The target is the bacterial UPF0225 protein DRQ32_06130, or possibly one domain of it. Its binding site spreads across several strands, with neighbouring helices and loops, and offers aromatic, aliphatic and charged side chains.

Target sequence: MSPAERCPCGTDMSYDECCGPLHRGEQRAEGAEELMLARYSAFVKGEVDFIIETSHPDRRQDLKREELEAWSKESTWHGLEMLEALDGDPGDSQGIIEFIARYTNSDGEDIEHHEKALFQFVKGHWYFVDGAPARQEPFVRDDDKVGRNDPCPCGSGKKYKKCCGKAAGAEAS

Starting binder, a 74-residue miniprotein: GIHTPFGNYTIWNKMEARINELVRRYPSEEAIRLFDRYLAELREEVKGDELKARLYEISVETAPKVLRRRLAQR

Co-folded model of the target and the binder:
């Protein structure tokens, strides 16, 4: 099977055998992980109806179709990495999926989106509810021992001695 | 706030806004105490809403670590 025919979610199945049936409304996701895979594929394929319809009913009002269409179309999608699943199996009422999605946005920036996403099973359907970032900001380990005149690792642009190098409470306002 | 194609991060955005205020205005030890108090108040505010409470629990795993890192980096 050529890479162009493989489902974007990262399985070895074709799109038409994997996420396609879900996007066409022929099948429903049986768990949170399957829904996460299908939602990622929907961004890659431009299946915005699926993204909206699988969003929790209480959250749909905040979604803007035009914005979702633009991100799907204008981004170059590089892949999905599933890290962990907490619950979300068939029969569960909720699940948390930790994942990394990688893409290049319309400005040419490479994005590594690391999220814990909450899913809920409601009246026979799995929905994406919302999430939170799973990653802390980068920490430069080789620069843990910072000289007084070095740039502060907080990213302020100030020298360490004039920023994080001051004693707690010694700063002027 | 984080604006992404995957979610609005409604509960996280509240925590991040408070983190940024504390990092800007307070010494590290005070910022940490004030954030702990804020988290306790937010937990009470959302506990009557199942989805918000769950989103709080997801966000609270990361938020204190982000506060401490941004305090260390300022």

The binder's opening loop lies against target Phe43, Trp71 and His113, while its third helix covers target Ile96, Lys116 and Leu118. Every structure and outcome here is a prediction, with no binding measurement behind it. Each trial swaps binder residues in the current lead, initially the starting design.

## Trial 1: Positions 5 and 8

Q: What happens when the opening loop takes Pro5 to Ser and Asn8 to Asp?

A: The modelled interaction gets weaker. Ser5 keeps proline's contact with target Trp71 but loses Phe43. Position 8 trades a backbone hydrogen bond to target Asp130 for a salt bridge with Arg59, close to the like charge of Asp62. Either swap could be responsible.

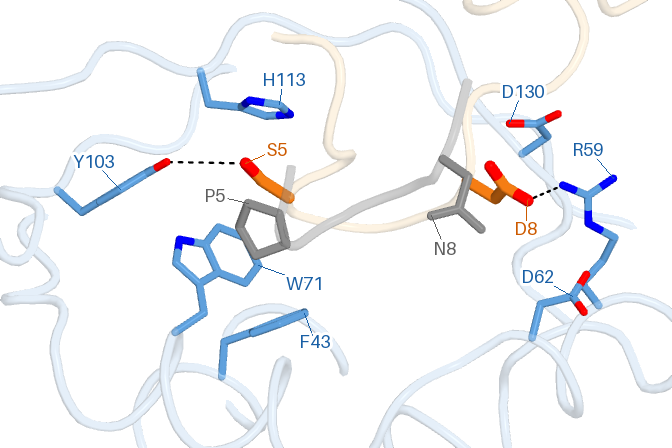
Pro5 to Ser and Asn8 to Asp, with old side chains gray, new ones orange, and target residues, including Phe43, Arg59 and Trp71, blue. Here and below, any dashes link polar atoms that lie close in one sampled model; the text follows the consensus of the predictions, so the two can differ.

## Trial 2: Positions 10 and 65

Q: How about Thr10 to Ala in the first helix, with Lys65 to Arg in the third?

A: The pair ranks higher and becomes the current lead. Ala10 gives up threonine's side-chain hydrogen bond to target Asp130 but retains the backbone one. The binder shifts, and position 65 moves from target Gln136 to Arg135, despite their shared positive charge.

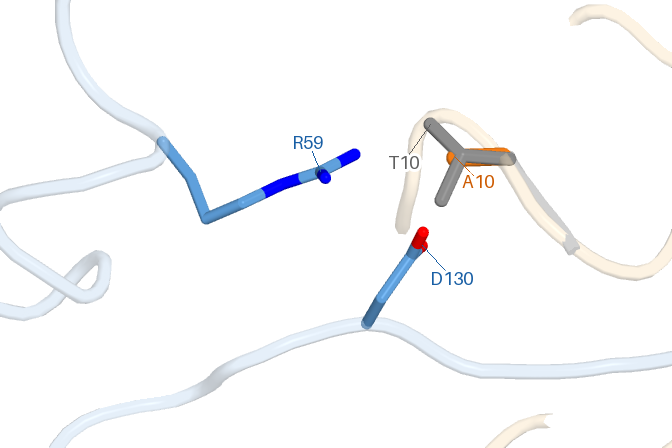
Thr10 to Ala beside target Arg59 and Asp130.

## Trial 3: Position 59

Q: What does Ser59 to Asp do in the third helix?

A: The design ranks far lower. Serine grazes target Ala132, and aspartate does little more, but the binder moves and its Glu61 loses a salt bridge to target Lys116. A charge may be awkward beside these nonpolar neighbours.

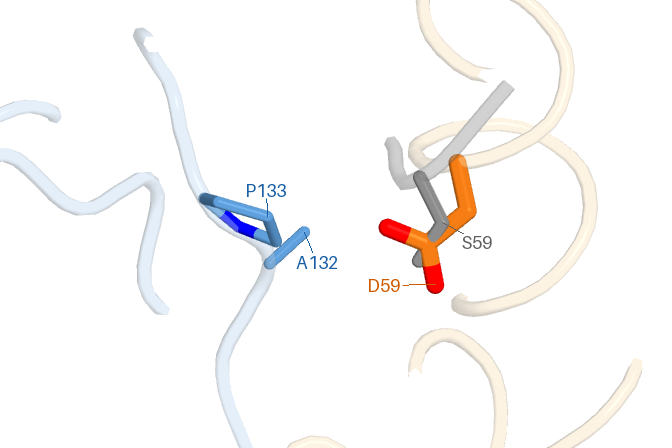
Ser59 to Asp near target Ala132 and Pro133.

## Trial 4: Position 65

Q: What follows from Arg65 to Lys, which restores the starting residue?

A: The ranking holds about level, and the current lead keeps arginine. Lysine leaves target Arg135 and only brushes Gln136, Cys154 and Gly155. This suggests that Ala10 supplies the gain in trial 2, though the contacts do not show why.

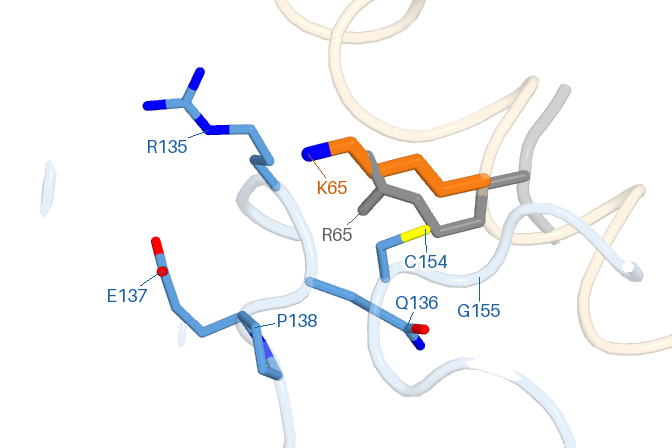
Arg65 to Lys near target Arg135 and Gln136.

## Trial 5: Positions 50 and 61

Q: How does the third helix take Glu50 to Asp with Glu61 to Met?

A: The modelled interaction gets much weaker. Asp50 preserves the hydrogen bond to target Gln94. Met61 rests against target Lys116 but, being neutral, cannot form the salt bridge, which makes it the likelier cause.

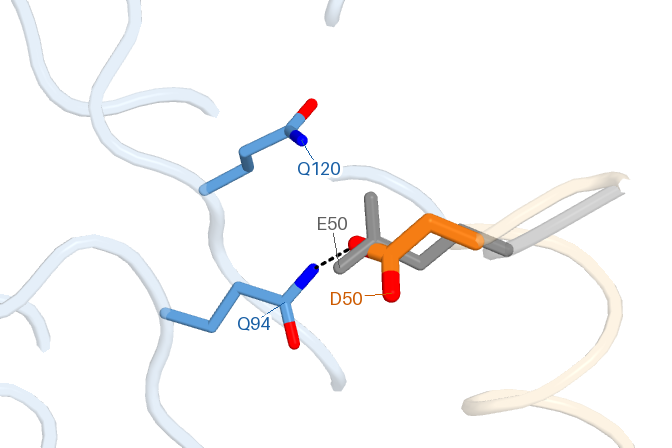
Glu50 to Asp beside target Gln94 and Gln120.

## Trial 6: Positions 4 and 61

Q: Where does Thr4 to Ser in the loop, with Glu61 to Tyr, leave the design?

A: It ranks far lower. Ser4 replaces packing against target His113 with a hydrogen bond. Tyr61 only skims target Lys116, and as the binder shifts, its Ile58 loses that lysine too. The missing salt bridge is again a suspect.

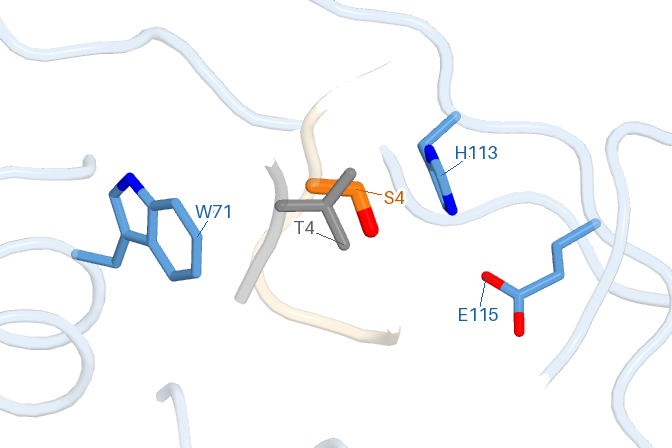
Thr4 to Ser among target Trp71, His113 and Glu115.

## Trial 7: Position 5

Q: What comes of Pro5 to Phe?

A: The modelled interaction weakens. Phenylalanine still meets target Phe43 and Trp71, but binder Thr4 loses target His113 and binder Phe6 loses target Trp77. Proline's rigid ring may hold its loop neighbours in place.

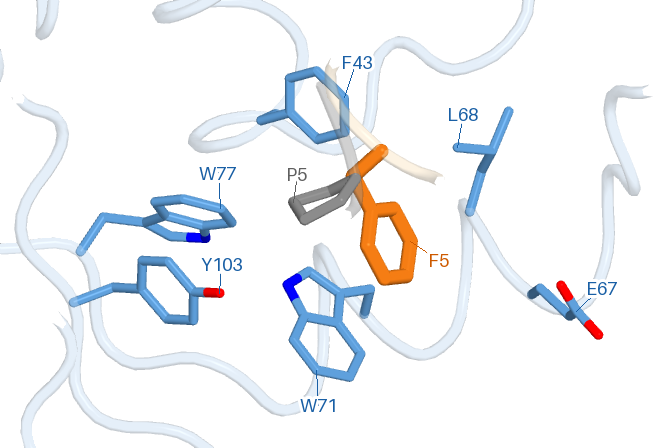
Pro5 to Phe among target Phe43, Trp71 and Trp77.

## Trial 8: Position 55

Q: How does Leu55 to Met fare in the third helix?

A: It ranks lower. Methionine keeps leucine's contacts with target Leu118 and Asp130 and adds Gly131. However, the binder shifts, and its Asn8 and Tyr9 lose backbone hydrogen bonds to target Asp130, although others form. Leucine's branched shape probably fits better.

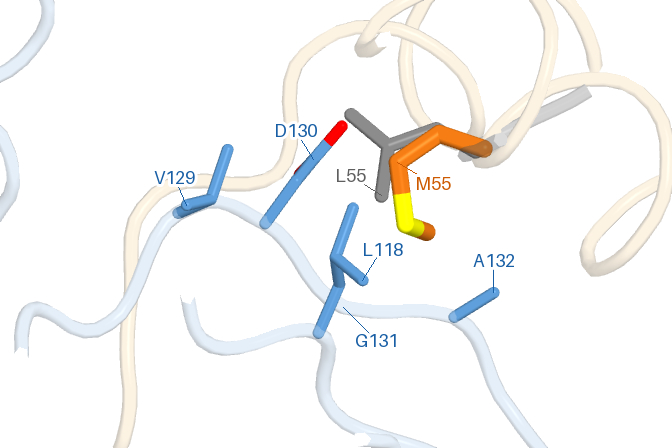
Leu55 to Met beside target Leu118, Asp130 and Gly131.

## Trial 9: Position 61

Q: What about Glu61 to Asp, the same charge on a shorter side chain?

A: The modelled interaction gets weaker. Aspartate hardly reaches target Lys116, and the salt bridge disappears. This single swap suggests that length matters here as well as charge.

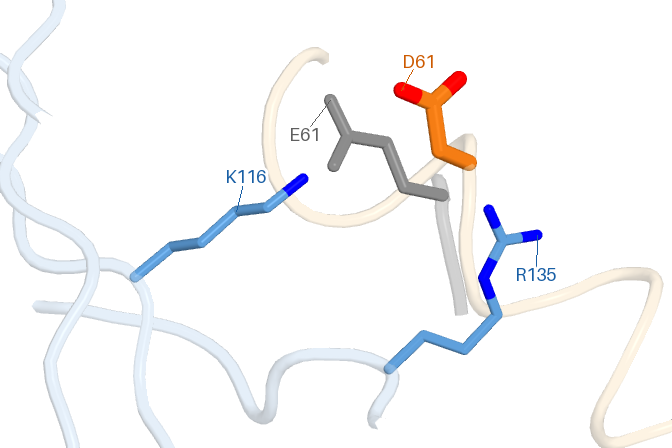
Glu61 to Asp near target Lys116 and Arg135.

## Trial 10: Positions 55 and 61

Q: What if Leu55 to Phe accompanies Glu61 to Asn?

A: The design ranks far lower. It cannot be placed reliably on the target, so its contacts are unknown. Extra bulk against target Leu118 and a lost charge beside Lys116 are both plausible causes.

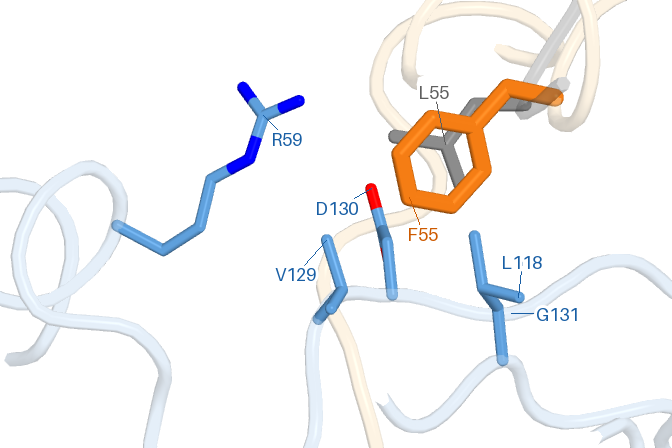
Leu55 to Phe with target Leu118 and Asp130.

## Trial 11: Position 9

Q: How does the loop respond to Tyr9 to Leu?

A: A weaker modelled interaction results. Leucine retains the backbone bond to target Asp130 and the packing along Gly131 to Pro133. It cannot make tyrosine's hydrogen bonds to target His113 and Glu115, which likely explains the drop.

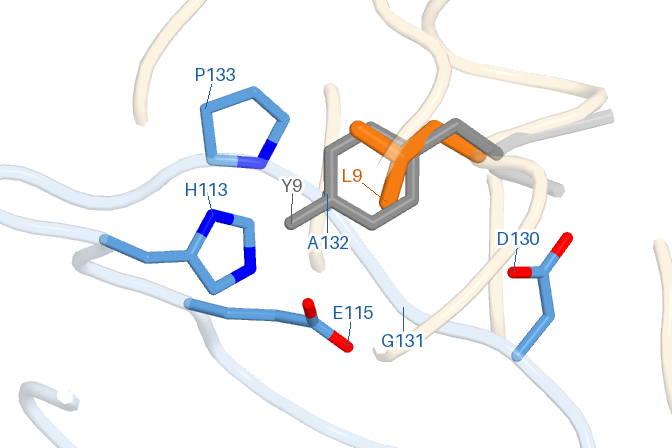
Tyr9 to Leu near target His113, Glu115 and Pro133.

## Trial 12: Positions 52 and 69

Q: What do Lys52 to Asp and Arg69 to Leu do in the third helix?

A: The modelled interaction gets stronger, and both swaps enter the current lead. Lys52 has no stable partner, whereas Asp52 forms a salt bridge with target Arg59. Position 69 makes no lasting contact before or after, so the charge reversal is the likelier contributor, though it is not tested alone.

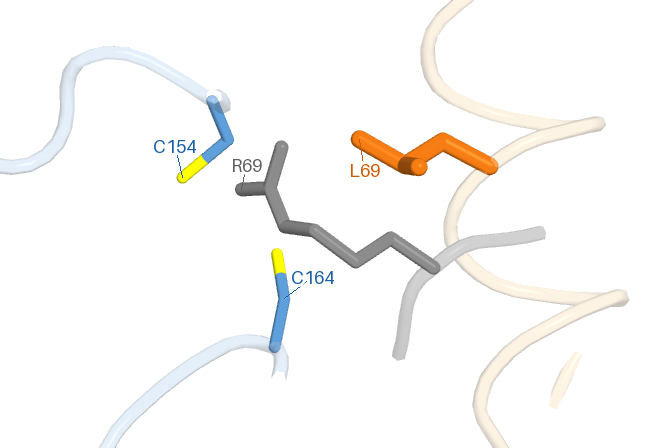
Arg69 to Leu with target Cys154 and Cys164.

## Trial 13: Position 12

Q: What is the effect of Trp12 to Tyr in the first helix?

A: The design ranks higher and takes over as the current lead. Either ring lies against target Pro133. Elsewhere, binder Pro5 gains contact with target Tyr103, and binder Gly7 makes a backbone hydrogen bond to target Glu115. The smaller ring may let the loop settle.

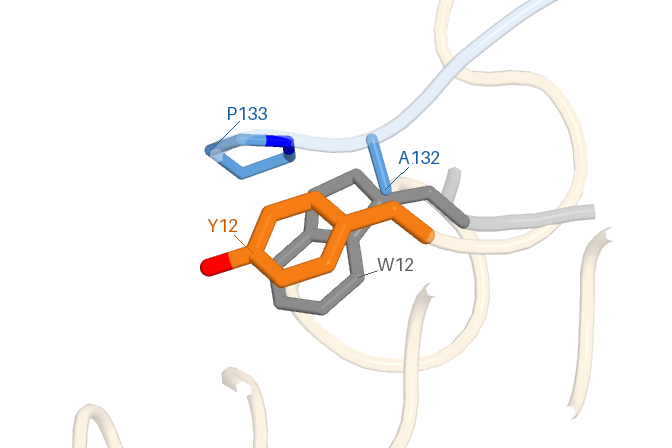
Trp12 to Tyr beside target Ala132 and Pro133.

## Trial 14: Positions 7 and 55

Q: How does Gly7 to Leu in the loop combine with Leu55 to His?

A: The pair ranks far lower, with no dependable model of the complex. Leucine might distort the backbone that bonds to target Glu115, and polar histidine might suit target Leu118 poorly, but neither idea can be checked against contacts here.

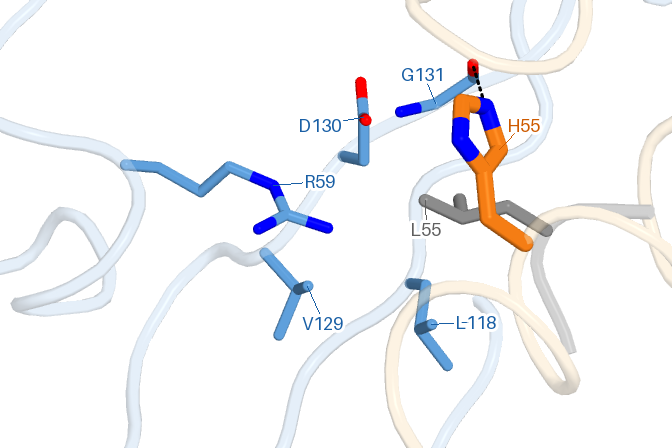
Leu55 to His with target Leu118 and Asp130.

## Trial 15: Positions 10 and 58

Q: What happens with Ala10 to Lys and, in the third helix, Ile58 to Glu?

A: The modelled interaction weakens. Lys10 keeps the backbone bond to target Asp130. Glu58 still touches target Ile96 and Lys116, even adding a salt bridge and a backbone hydrogen bond to the lysine. The contacts leave the drop unexplained, though placing a charge against nonpolar Ile96 may be costly.

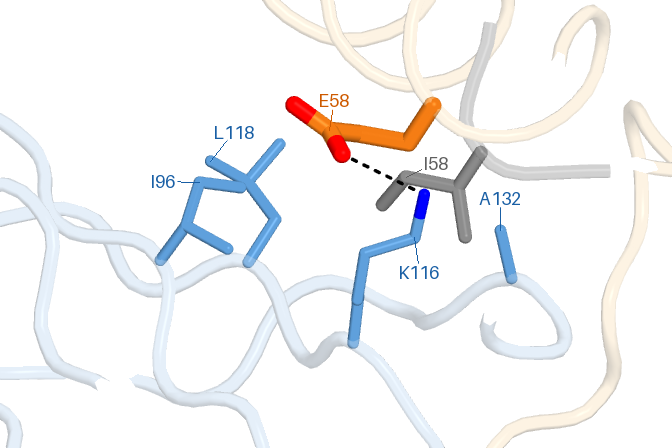
Ile58 to Glu among target Ile96, Lys116 and Leu118.

## Trial 16: Positions 6 and 69

Q: Where do Phe6 to Tyr and Leu69 to Pro put the design?

A: It ranks far lower, and its placement is uncertain. In the current lead, Phe6 sits among target Met36, Phe43, Trp77, Phe99, Ala101 and His113. A hydroxyl may not suit that largely nonpolar pocket, while proline may disrupt the binder's third helix.

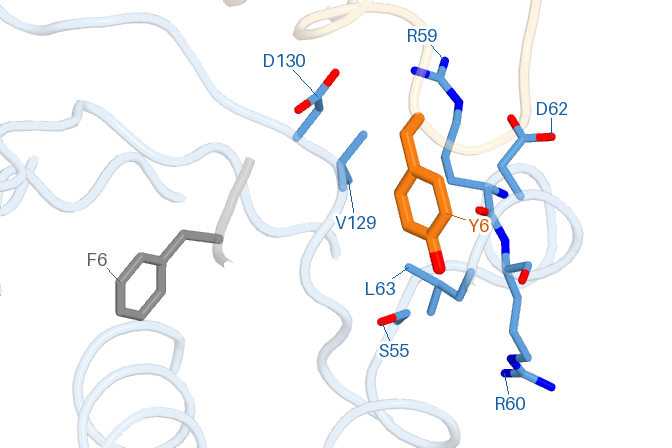
Phe6 to Tyr, with the variant overlaid on the earlier design's pose and target Arg59, Val129 and Asp130 drawn.

## Trial 17: Positions 54 and 55

Q: What about the neighbouring swaps Arg54 to Met and Leu55 to His?

A: The modelled interaction gets much weaker. Met54 maintains packing but loses arginine's hydrogen bond to target Gln94. His55 bonds to the backbone of target Gly131 and leaves Leu118, while binder Gly7 loses its bond to target Glu115. Either swap may contribute.

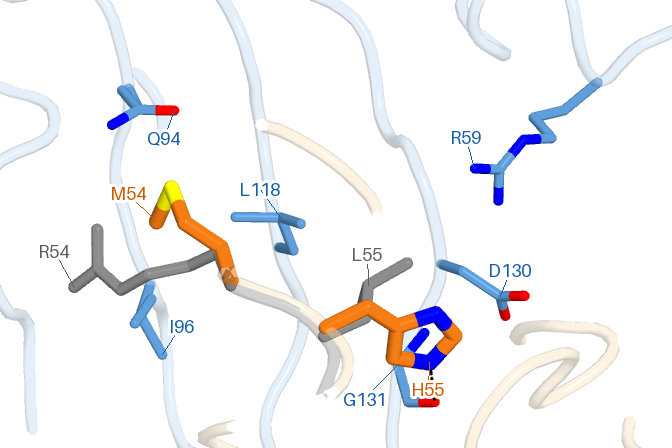
Arg54 to Met and Leu55 to His near target Gln94, Leu118 and Gly131, with the old binder overlaid on the new pose.

## The overall best design

The design from trial 13 ranks highest, far above the start. It carries Thr10 to Ala, Trp12 to Tyr, Lys52 to Asp, Lys65 to Arg and Arg69 to Leu.

Final sequence: GIHTPFGNYAIYNKMEARINELVRRYPSEEAIRLFDRYLAELREEVKGDELDARLYEISVETAPRVLRLRLAQR

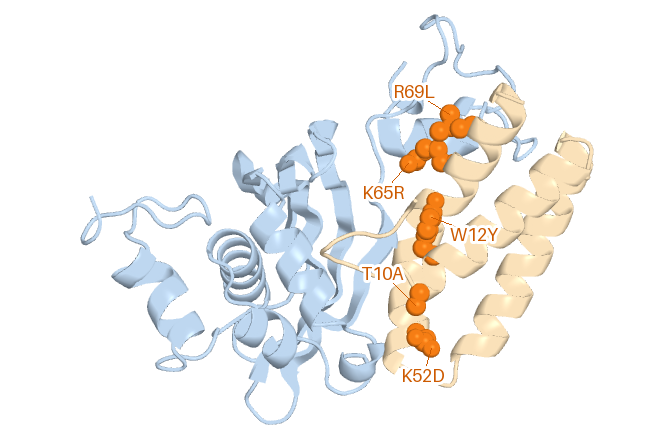
The final complex, with the target pale blue, the binder pale orange, and side chains that differ from the start as orange spheres.

In the binder's opening loop, the predictions favor rigid Pro5 against target Phe43 and Trp71, Phe6 in the nonpolar pocket, and Tyr9 bonding to target His113 and Glu115. Backbone hydrogen bonds tie binder positions 7 to 10 to target Glu115 and Asp130. Just beyond the loop, alanine appears preferable to threonine at 10, and tyrosine to tryptophan at 12.

Along the third helix, they favor aliphatic Leu55 and Ile58 over target Leu118 and Ile96, bordered by polar partners: Arg54 for target Gln94, probably Asp52 for target Arg59, and the full reach of Glu61 for target Lys116.

They disfavor shortening or neutralising binder Glu61, replacing Pro5 or Leu55, removing Tyr9's hydrogen bonds, and putting aspartate at 59. The case against changing Phe6, Gly7, Arg54 or Ile58 is less certain, because it rests on paired swaps.